Scientist: How does a small helical protein grip a surface that mixes greasy side chains with exposed backbone and charged groups? The target is a thioredoxin from Roseimicrobium, and the binder is a 94-residue minibinder.

The target sequence is: MITITDANFEAEVSDSSLPVIVDVWGDHCGSCRAMEPVLKQIATEREGQLKLCKLNLYDAPATGLRFNIRALPTFLFFKEGELVGRHSGTISKDGLLRVGGLL

The starting binder is: SLKIRLHLLYVAVYNVLEEILAEEPNEENEELFEEFEEVMEEIEEALEAGDAEGFSRKMRRLKRLLERLYRRHPDYRDLIERAMERYKKVVEAA

Here is the predicted structure of the unmutated complex.
């Protein structure tokens, strides 16, 4: 998974030719850790079809504010640079993909 | 900036309250969540209005809420202390 910063968001997310899932997470977040296996499974199953990115809110605060991140984890879904879905909290693998229109 | 620091403070306290509610889903903890959201809204309103006295007053309300959380939820004290660190950073910027 690719690490997103305030400096590389446009290059990695906005300019991506693939659909992008951004996992907005933070330290000391149990729900964030609980979602790691779900994201790992998606990364394996959708290799070459999806771009999975992680953004630590406390290391990329301007981007966090830009998207009004209020809860952790928050998943942002981008297609052709456009935000097309979001979800906060834990969710099943299929539920997460459904939010992004990827099922 | 002060807006960024307030945003990070919001998320840090929100995370504390969600962790507590996940383990102790009761009316008292839901009321704490509602109180937190009210206080944060008032802080943001005072900031947008340029109301420095109101901002300081509402920030002190948030501090008292954090102190109540710290007293009542010993299992979450490390997490609450991180939120208190964010509180201090907001006060420093104000």
């Amino acid at each position: 998974m690719i690490t997103i910063t305030d400096a590389n968001f446009e290059a990695e997310v906005s300019d991506s030719s693939l659909p992008v899932i951004v996992d907005v997470w933070g330290d000391h977040c149990g729900s964030c850790r609980a979602m790691e296996p779900v994201l790992k499974q998606i990364a394996t199953e959708r290799e070459g079809q999806l771009k999975l990115c992680k953004l630590n809110l406390y290391d990329a605060p301007a981007t966090g504010l830009r998207f009004n991140i209020r809860a952790l984890p928050t998943f942002l879904f981008f297609k052709e640079g456009e935000l097309v879905g979001r979800h906060s909290g834990t969710i099943s693998k299929d539920g997460l993909l459904r939010v992004g229109g990827l099922l | 900036s002060l807006k960024i620091r307030l945003h990070l403070l919001y998320v840090a306290v929100y995370n504390v309250l969600e962790e507590i509610l996940a383990e102790e889903p009761n009316e008292e903890n839901e009321e704490l969540f509602e109180e937190f959201e009210e206080v944060m809204e008032e802080i943001e309103e005072a900031l947008e209005a340029g109301d420095a006295e109101g901002f300081s007053r509402k920030m002190r309300r948030l501090k008292r809420l954090l102190e109540r959380l710290y007293r009542r939820h010993p299992d979450y004290r490390d997490l609450i202390e991180r939120a208190m660190e964010r509180y201090k950073k907001v006060v420093e910027a104000a």

Colleague: The site combines the target's helical residues L57, Y58, P61, A62 and L65 with loops around H28 and R70. The binder's first helix makes most of the contacts, helped by its fourth. Every structure and binding outcome here is a prediction from a modeled interface, with nothing measured.

Scientist: The binder's Y10 rests against the target's R70. Would Y10S likely compromise the hold?

Colleague: Yes, the predicted hold is far weaker. Serine makes no lasting contact, probably because it is too short to replace a ring lying against arginine.

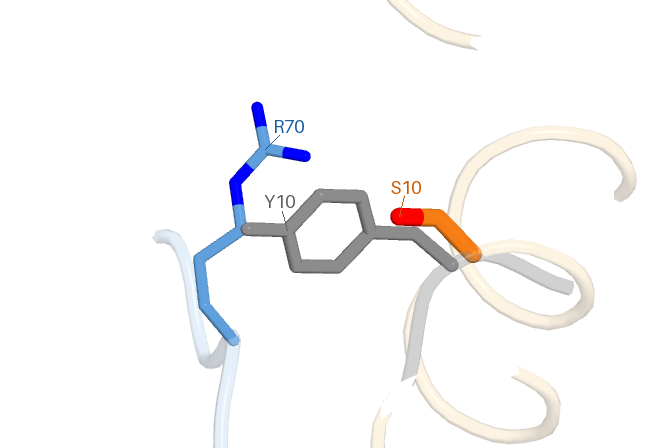
Y10S beside the target's R70, with the old side chain gray, the new one orange and target residues blue. These views use one predicted model apiece and draw its polar contacts as dashes; the text counts only contacts that most of the models share.

Scientist: The binder's H7 touches the target's L65, N68 and I69, and hydrogen-bonds to the I69 backbone. What would you expect from H7I?

Colleague: Roughly unchanged binding, so the starting binder remains the working design. Isoleucine keeps only L65, which the binder's I4 now also touches. Extra nonpolar contact may offset the lost bond.

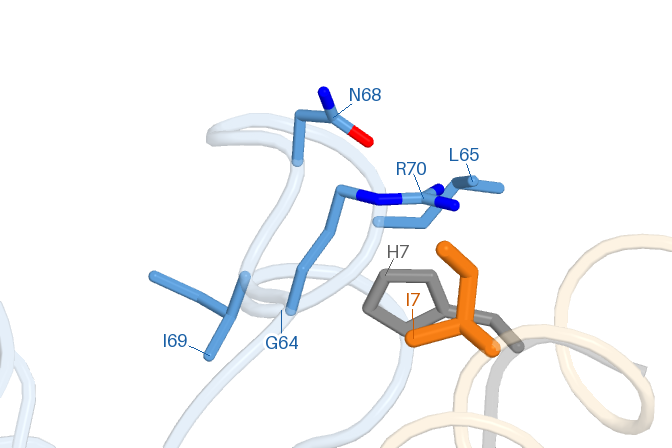
H7I with the target's L65, N68 and I69.

Scientist: The binder's V11 sits among the target's L57, R70 and L72. Does V11S improve affinity?

Colleague: No, predicted affinity falls sharply, and the binder has no reliable placement. Valine probably fills a nonpolar hollow that a small hydroxyl side chain suits poorly.

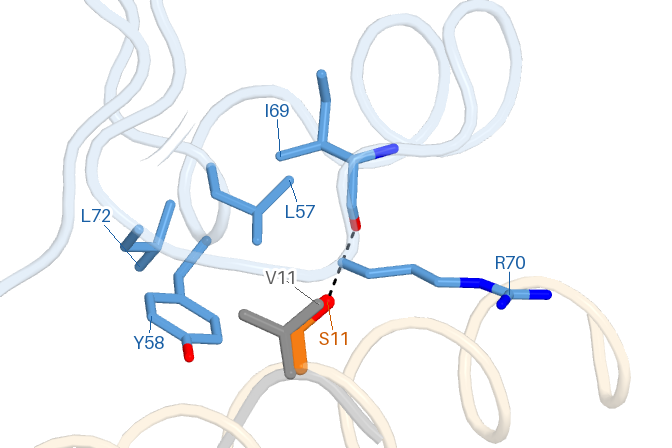
V11S with the target's L57, R70 and L72.

Scientist: Back at the binder's H7, with its three target neighbors and its bond to I69, would H7N loosen the hold?

Colleague: Unlikely; the hold probably tightens, and H7N enters the working design. Asparagine keeps the backbone bond and the L65 contact, while the binder's I4 again reaches L65. A compact amide may preserve the bond while letting the helix settle better.

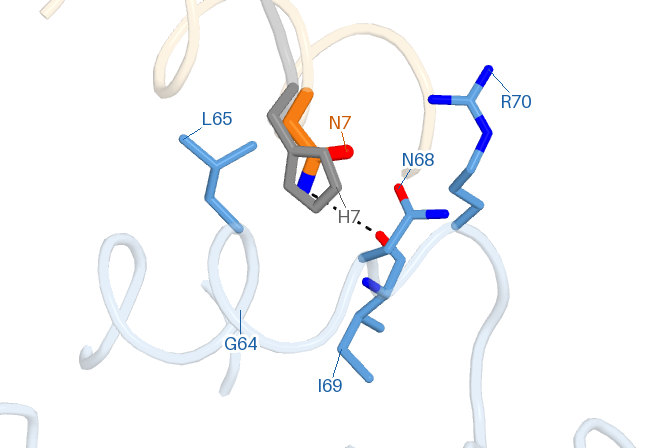
H7N with the target's L65, N68 and I69.

Scientist: The binder's I4 now lies against the target's P61, A62 and L65. What would you expect from I4E?

Colleague: Stronger binding, probably, so I4E carries forward. Glutamate touches the same three residues, and the binder's A12 gains contact with the target's Y58. Its carbon stem may pack while its charge stays in water, though the contacts don't fully explain the gain.

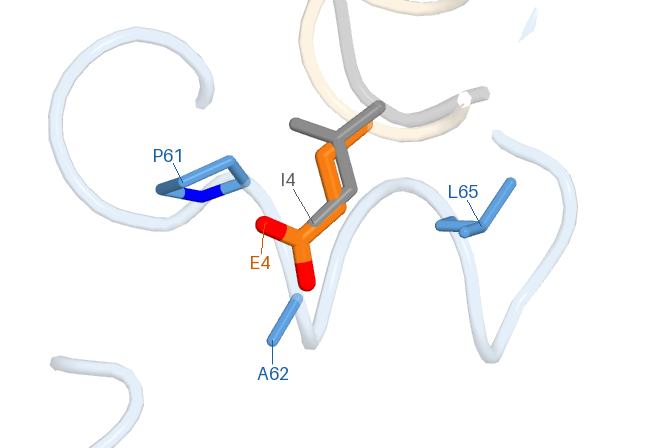
I4E with the target's P61, A62 and L65.

Scientist: The binder's E19 hydrogen-bonds to the backbone of the target's G30. Does E19K raise affinity?

Colleague: No, affinity is predicted to drop. Lysine finds no stable partner. Glutamate can accept a hydrogen bond from a backbone NH, which lysine's side chain cannot.

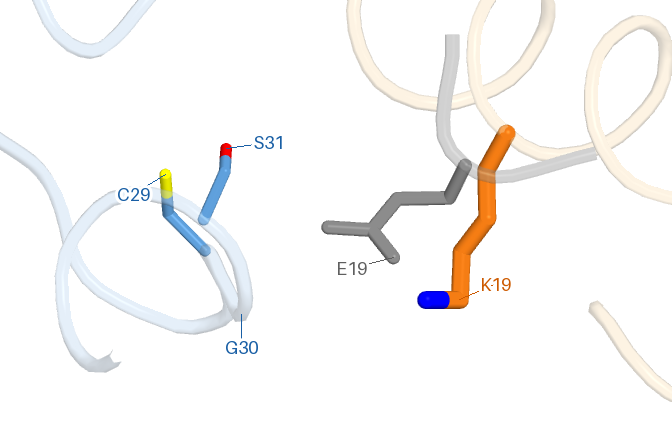
E19K near the target's C29, G30 and S31.

Scientist: The binder's L8 nestles against the target's L57, Y58 and P61. Would L8D compromise the hold?

Colleague: Yes, likely severely. No dependable bound arrangement emerges. Burying a carboxylate here would probably strip away its water without supplying a compensating partner.

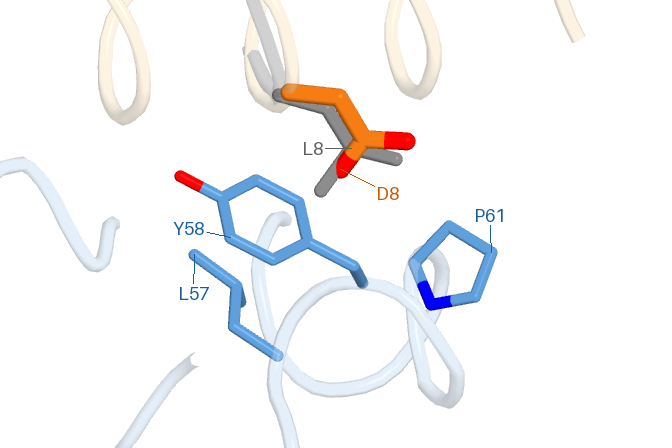
L8D, overlaid on the earlier design's pose, with the target's L57, Y58 and P61.

Scientist: What would you expect from L8R, a long, positive side chain in place of that same leucine?

Colleague: Much weaker binding, likely. Again the binder's position is uncertain. With both signs faring badly, burial of charge is a plausible cause, perhaps compounded by arginine's bulk.

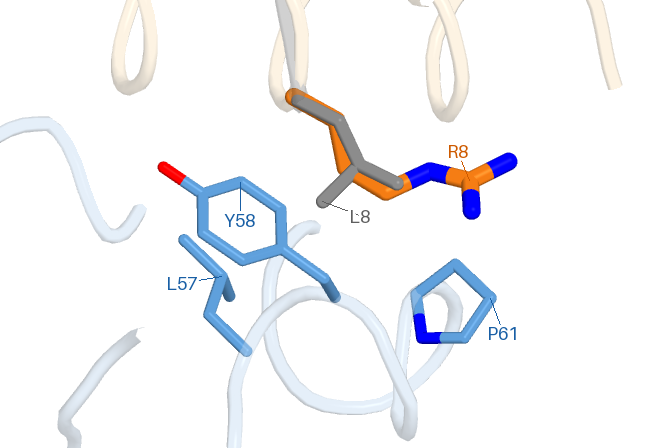
L8R with the target's L57, Y58 and P61.

Scientist: The binder's E4 spans the target's P61, A62 and L65. Does E4N help affinity?

Colleague: No, the prediction is a large drop. Asparagine touches only P61. It seems too short to cover the patch, and it also gives up the negative charge.

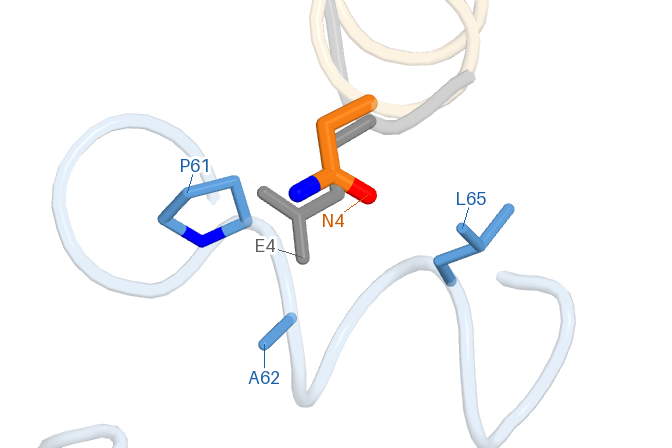
E4N with the target's P61, A62 and L65.

Scientist: Would E4Y, putting a ring on that three-residue patch, weaken the hold?

Colleague: Yes, probably by a lot. Tyrosine keeps P61 and L65 but misses A62. The binder's N7, L8 and A12 also lose the target's L65, P61 and Y58, respectively, suggesting that the ring shifts the helix.

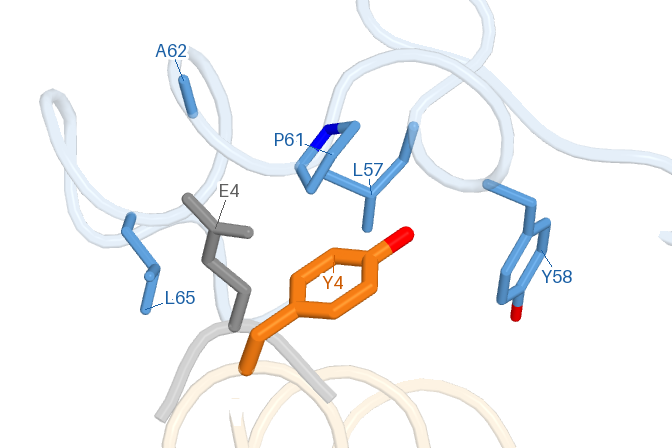
E4Y with the target's Y58, P61, A62 and L65.

Scientist: What would you expect from E19M, replacing the binder's hydrogen-bond partner for the target's G30?

Colleague: Weaker binding, likely. Methionine only grazes the target's H28. Since an uncharged replacement also falls short, the missing backbone bond is a better explanation than lysine's charge alone.

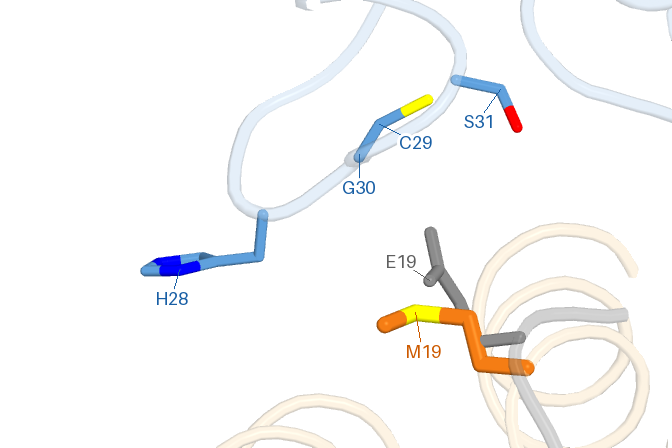
E19M near the target's H28 and G30.

Scientist: On the binder's fourth helix, R82 leans on the target's H28 and hydrogen-bonds to it. Does R82N improve affinity?

Colleague: No, predicted affinity is steady, and the working design keeps arginine. Asparagine retains the contact without the bond, suggesting that this bond contributes little.

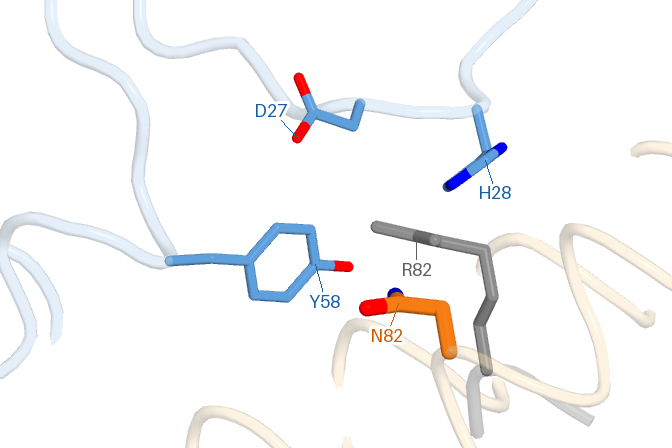
R82N with the target's D27, H28 and Y58.

Scientist: The binder's nearby D78 has no consistent target contact. Would D78F compromise the hold?

Colleague: Unlikely; it probably stays the same, and the mutation is left out. Phenylalanine meets the target's H28, but the binder's R82 loses its bond there. The effects may cancel, or both may be minor.

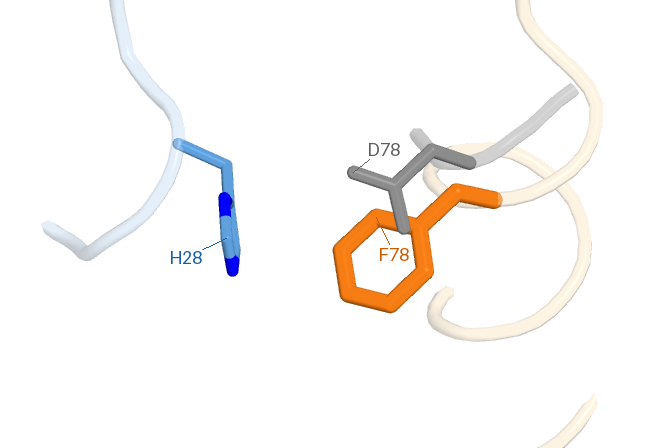
D78F beside the target's H28.

Scientist: Return to the binder's L8, against the target's L57, Y58 and P61. What would you expect from L8K?

Colleague: Expect far weaker binding. No convincing complex emerges. Lysine is slimmer than arginine, so charge looks more important than bulk.

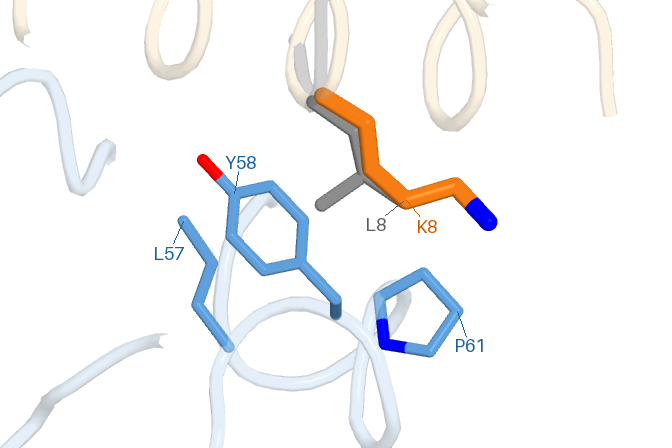
L8K with the target's L57, Y58 and P61.

Scientist: The binder's R82 still touches and bonds to the target's H28. Does R82F improve affinity?

Colleague: Yes, predicted affinity improves, and R82F joins the working design. The ring contacts the target's D27, H28 and Y58. The backbone of the binder's A12 gains a hydrogen bond to Y58, although the binder's N7 slips off the target's L65. Broad aromatic packing probably outweighs arginine's bond.

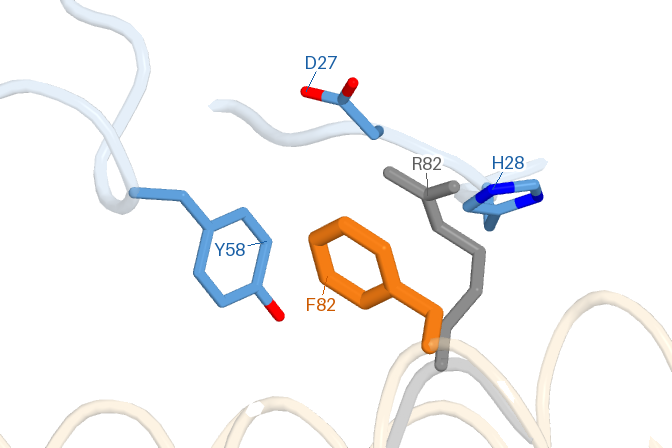
R82F with the target's D27, H28 and Y58.

Scientist: With F82 in place, the binder's E4 still covers the target's P61, A62 and L65. Would E4Y weaken the hold now?

Colleague: Yes, likely, though less drastically than before. Tyrosine keeps all three contacts, and the binder's N7 regains L65. The contacts don't explain this loss.

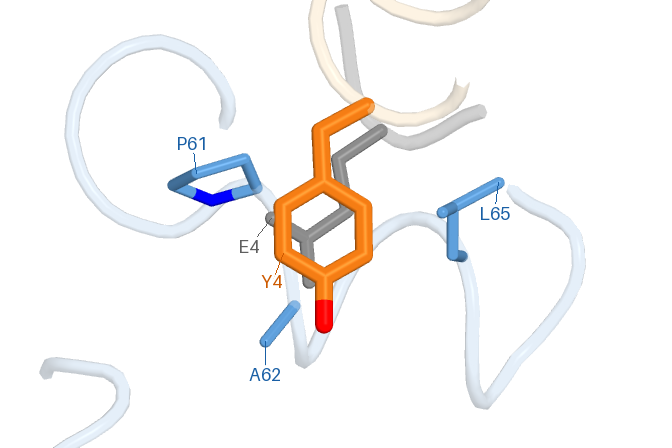
E4Y with the target's P61, A62 and L65.

Scientist: What would you expect from L8Q, where the binder's leucine meets the target's L57, Y58 and P61?

Colleague: Roughly unchanged binding, probably, so leucine stays. Glutamine lies against Y58 and P61 and hydrogen-bonds to the backbones of L57 and Y58. A neutral amide may repay its burial through those bonds. This design carries F82, however, so comparison with the charged mutations is imperfect.

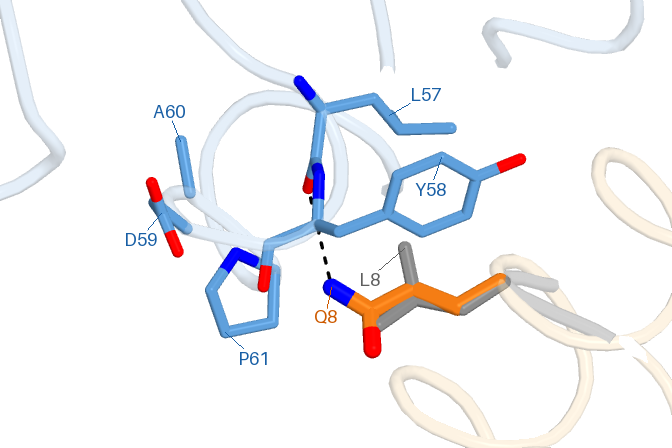
L8Q with the target's L57, Y58 and P61.

Scientist: The binder's L79 touches the target's H28. Does L79V improve affinity?

Colleague: No, predicted affinity holds level, and leucine is retained. Valine still reaches H28, and the binder's N7 recovers the target's L65. Either nonpolar side chain seems adequate.

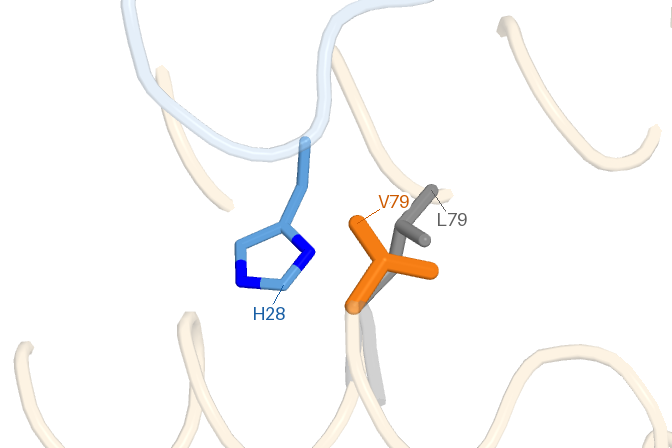
L79V beside the target's H28.

Scientist: Which design comes out best overall?

Colleague: The one carrying I4E, H7N and R82F. It is predicted to bind far better than the start, with a confidently modeled interface.

Its sequence is: SLKERLNLLYVAVYNVLEEILAEEPNEENEELFEEFEEVMEEIEEALEAGDAEGFSRKMRRLKRLLERLYRRHPDYRDLIEFAMERYKKVVEAA

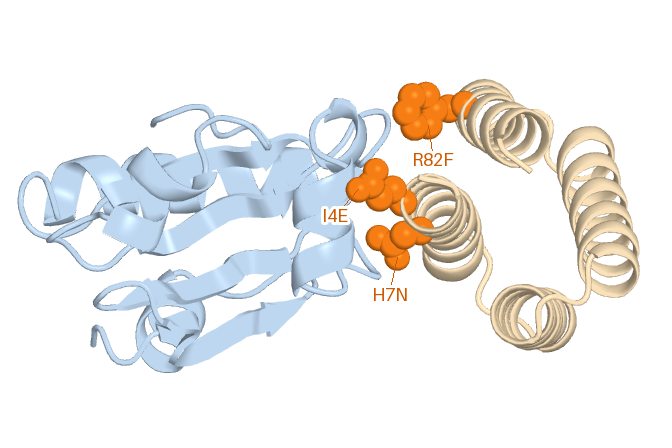
The final complex, with the target pale blue, the binder pale orange and the changed side chains as orange spheres.

Scientist: So what does this target want from a binder?

Colleague: The predictions favor a first helix anchored by V11 among the target's L57, R70 and L72, by Y10 against its R70, and by an uncharged residue at binder position 8, either leucine or a hydrogen-bonding glutamine. They favor the binder's N7 and E19 bonding to the target's backbone at I69 and G30, and glutamate at binder position 4, across the target's P61, A62 and L65. On the fourth helix, they favor phenylalanine at 82, bridging the target's D27, H28 and Y58, while binder positions 78 and 79 look more forgiving. In the binder, they argue against charge at 8, serine at 10 or 11, asparagine or tyrosine at 4, and giving up the backbone bond at 19.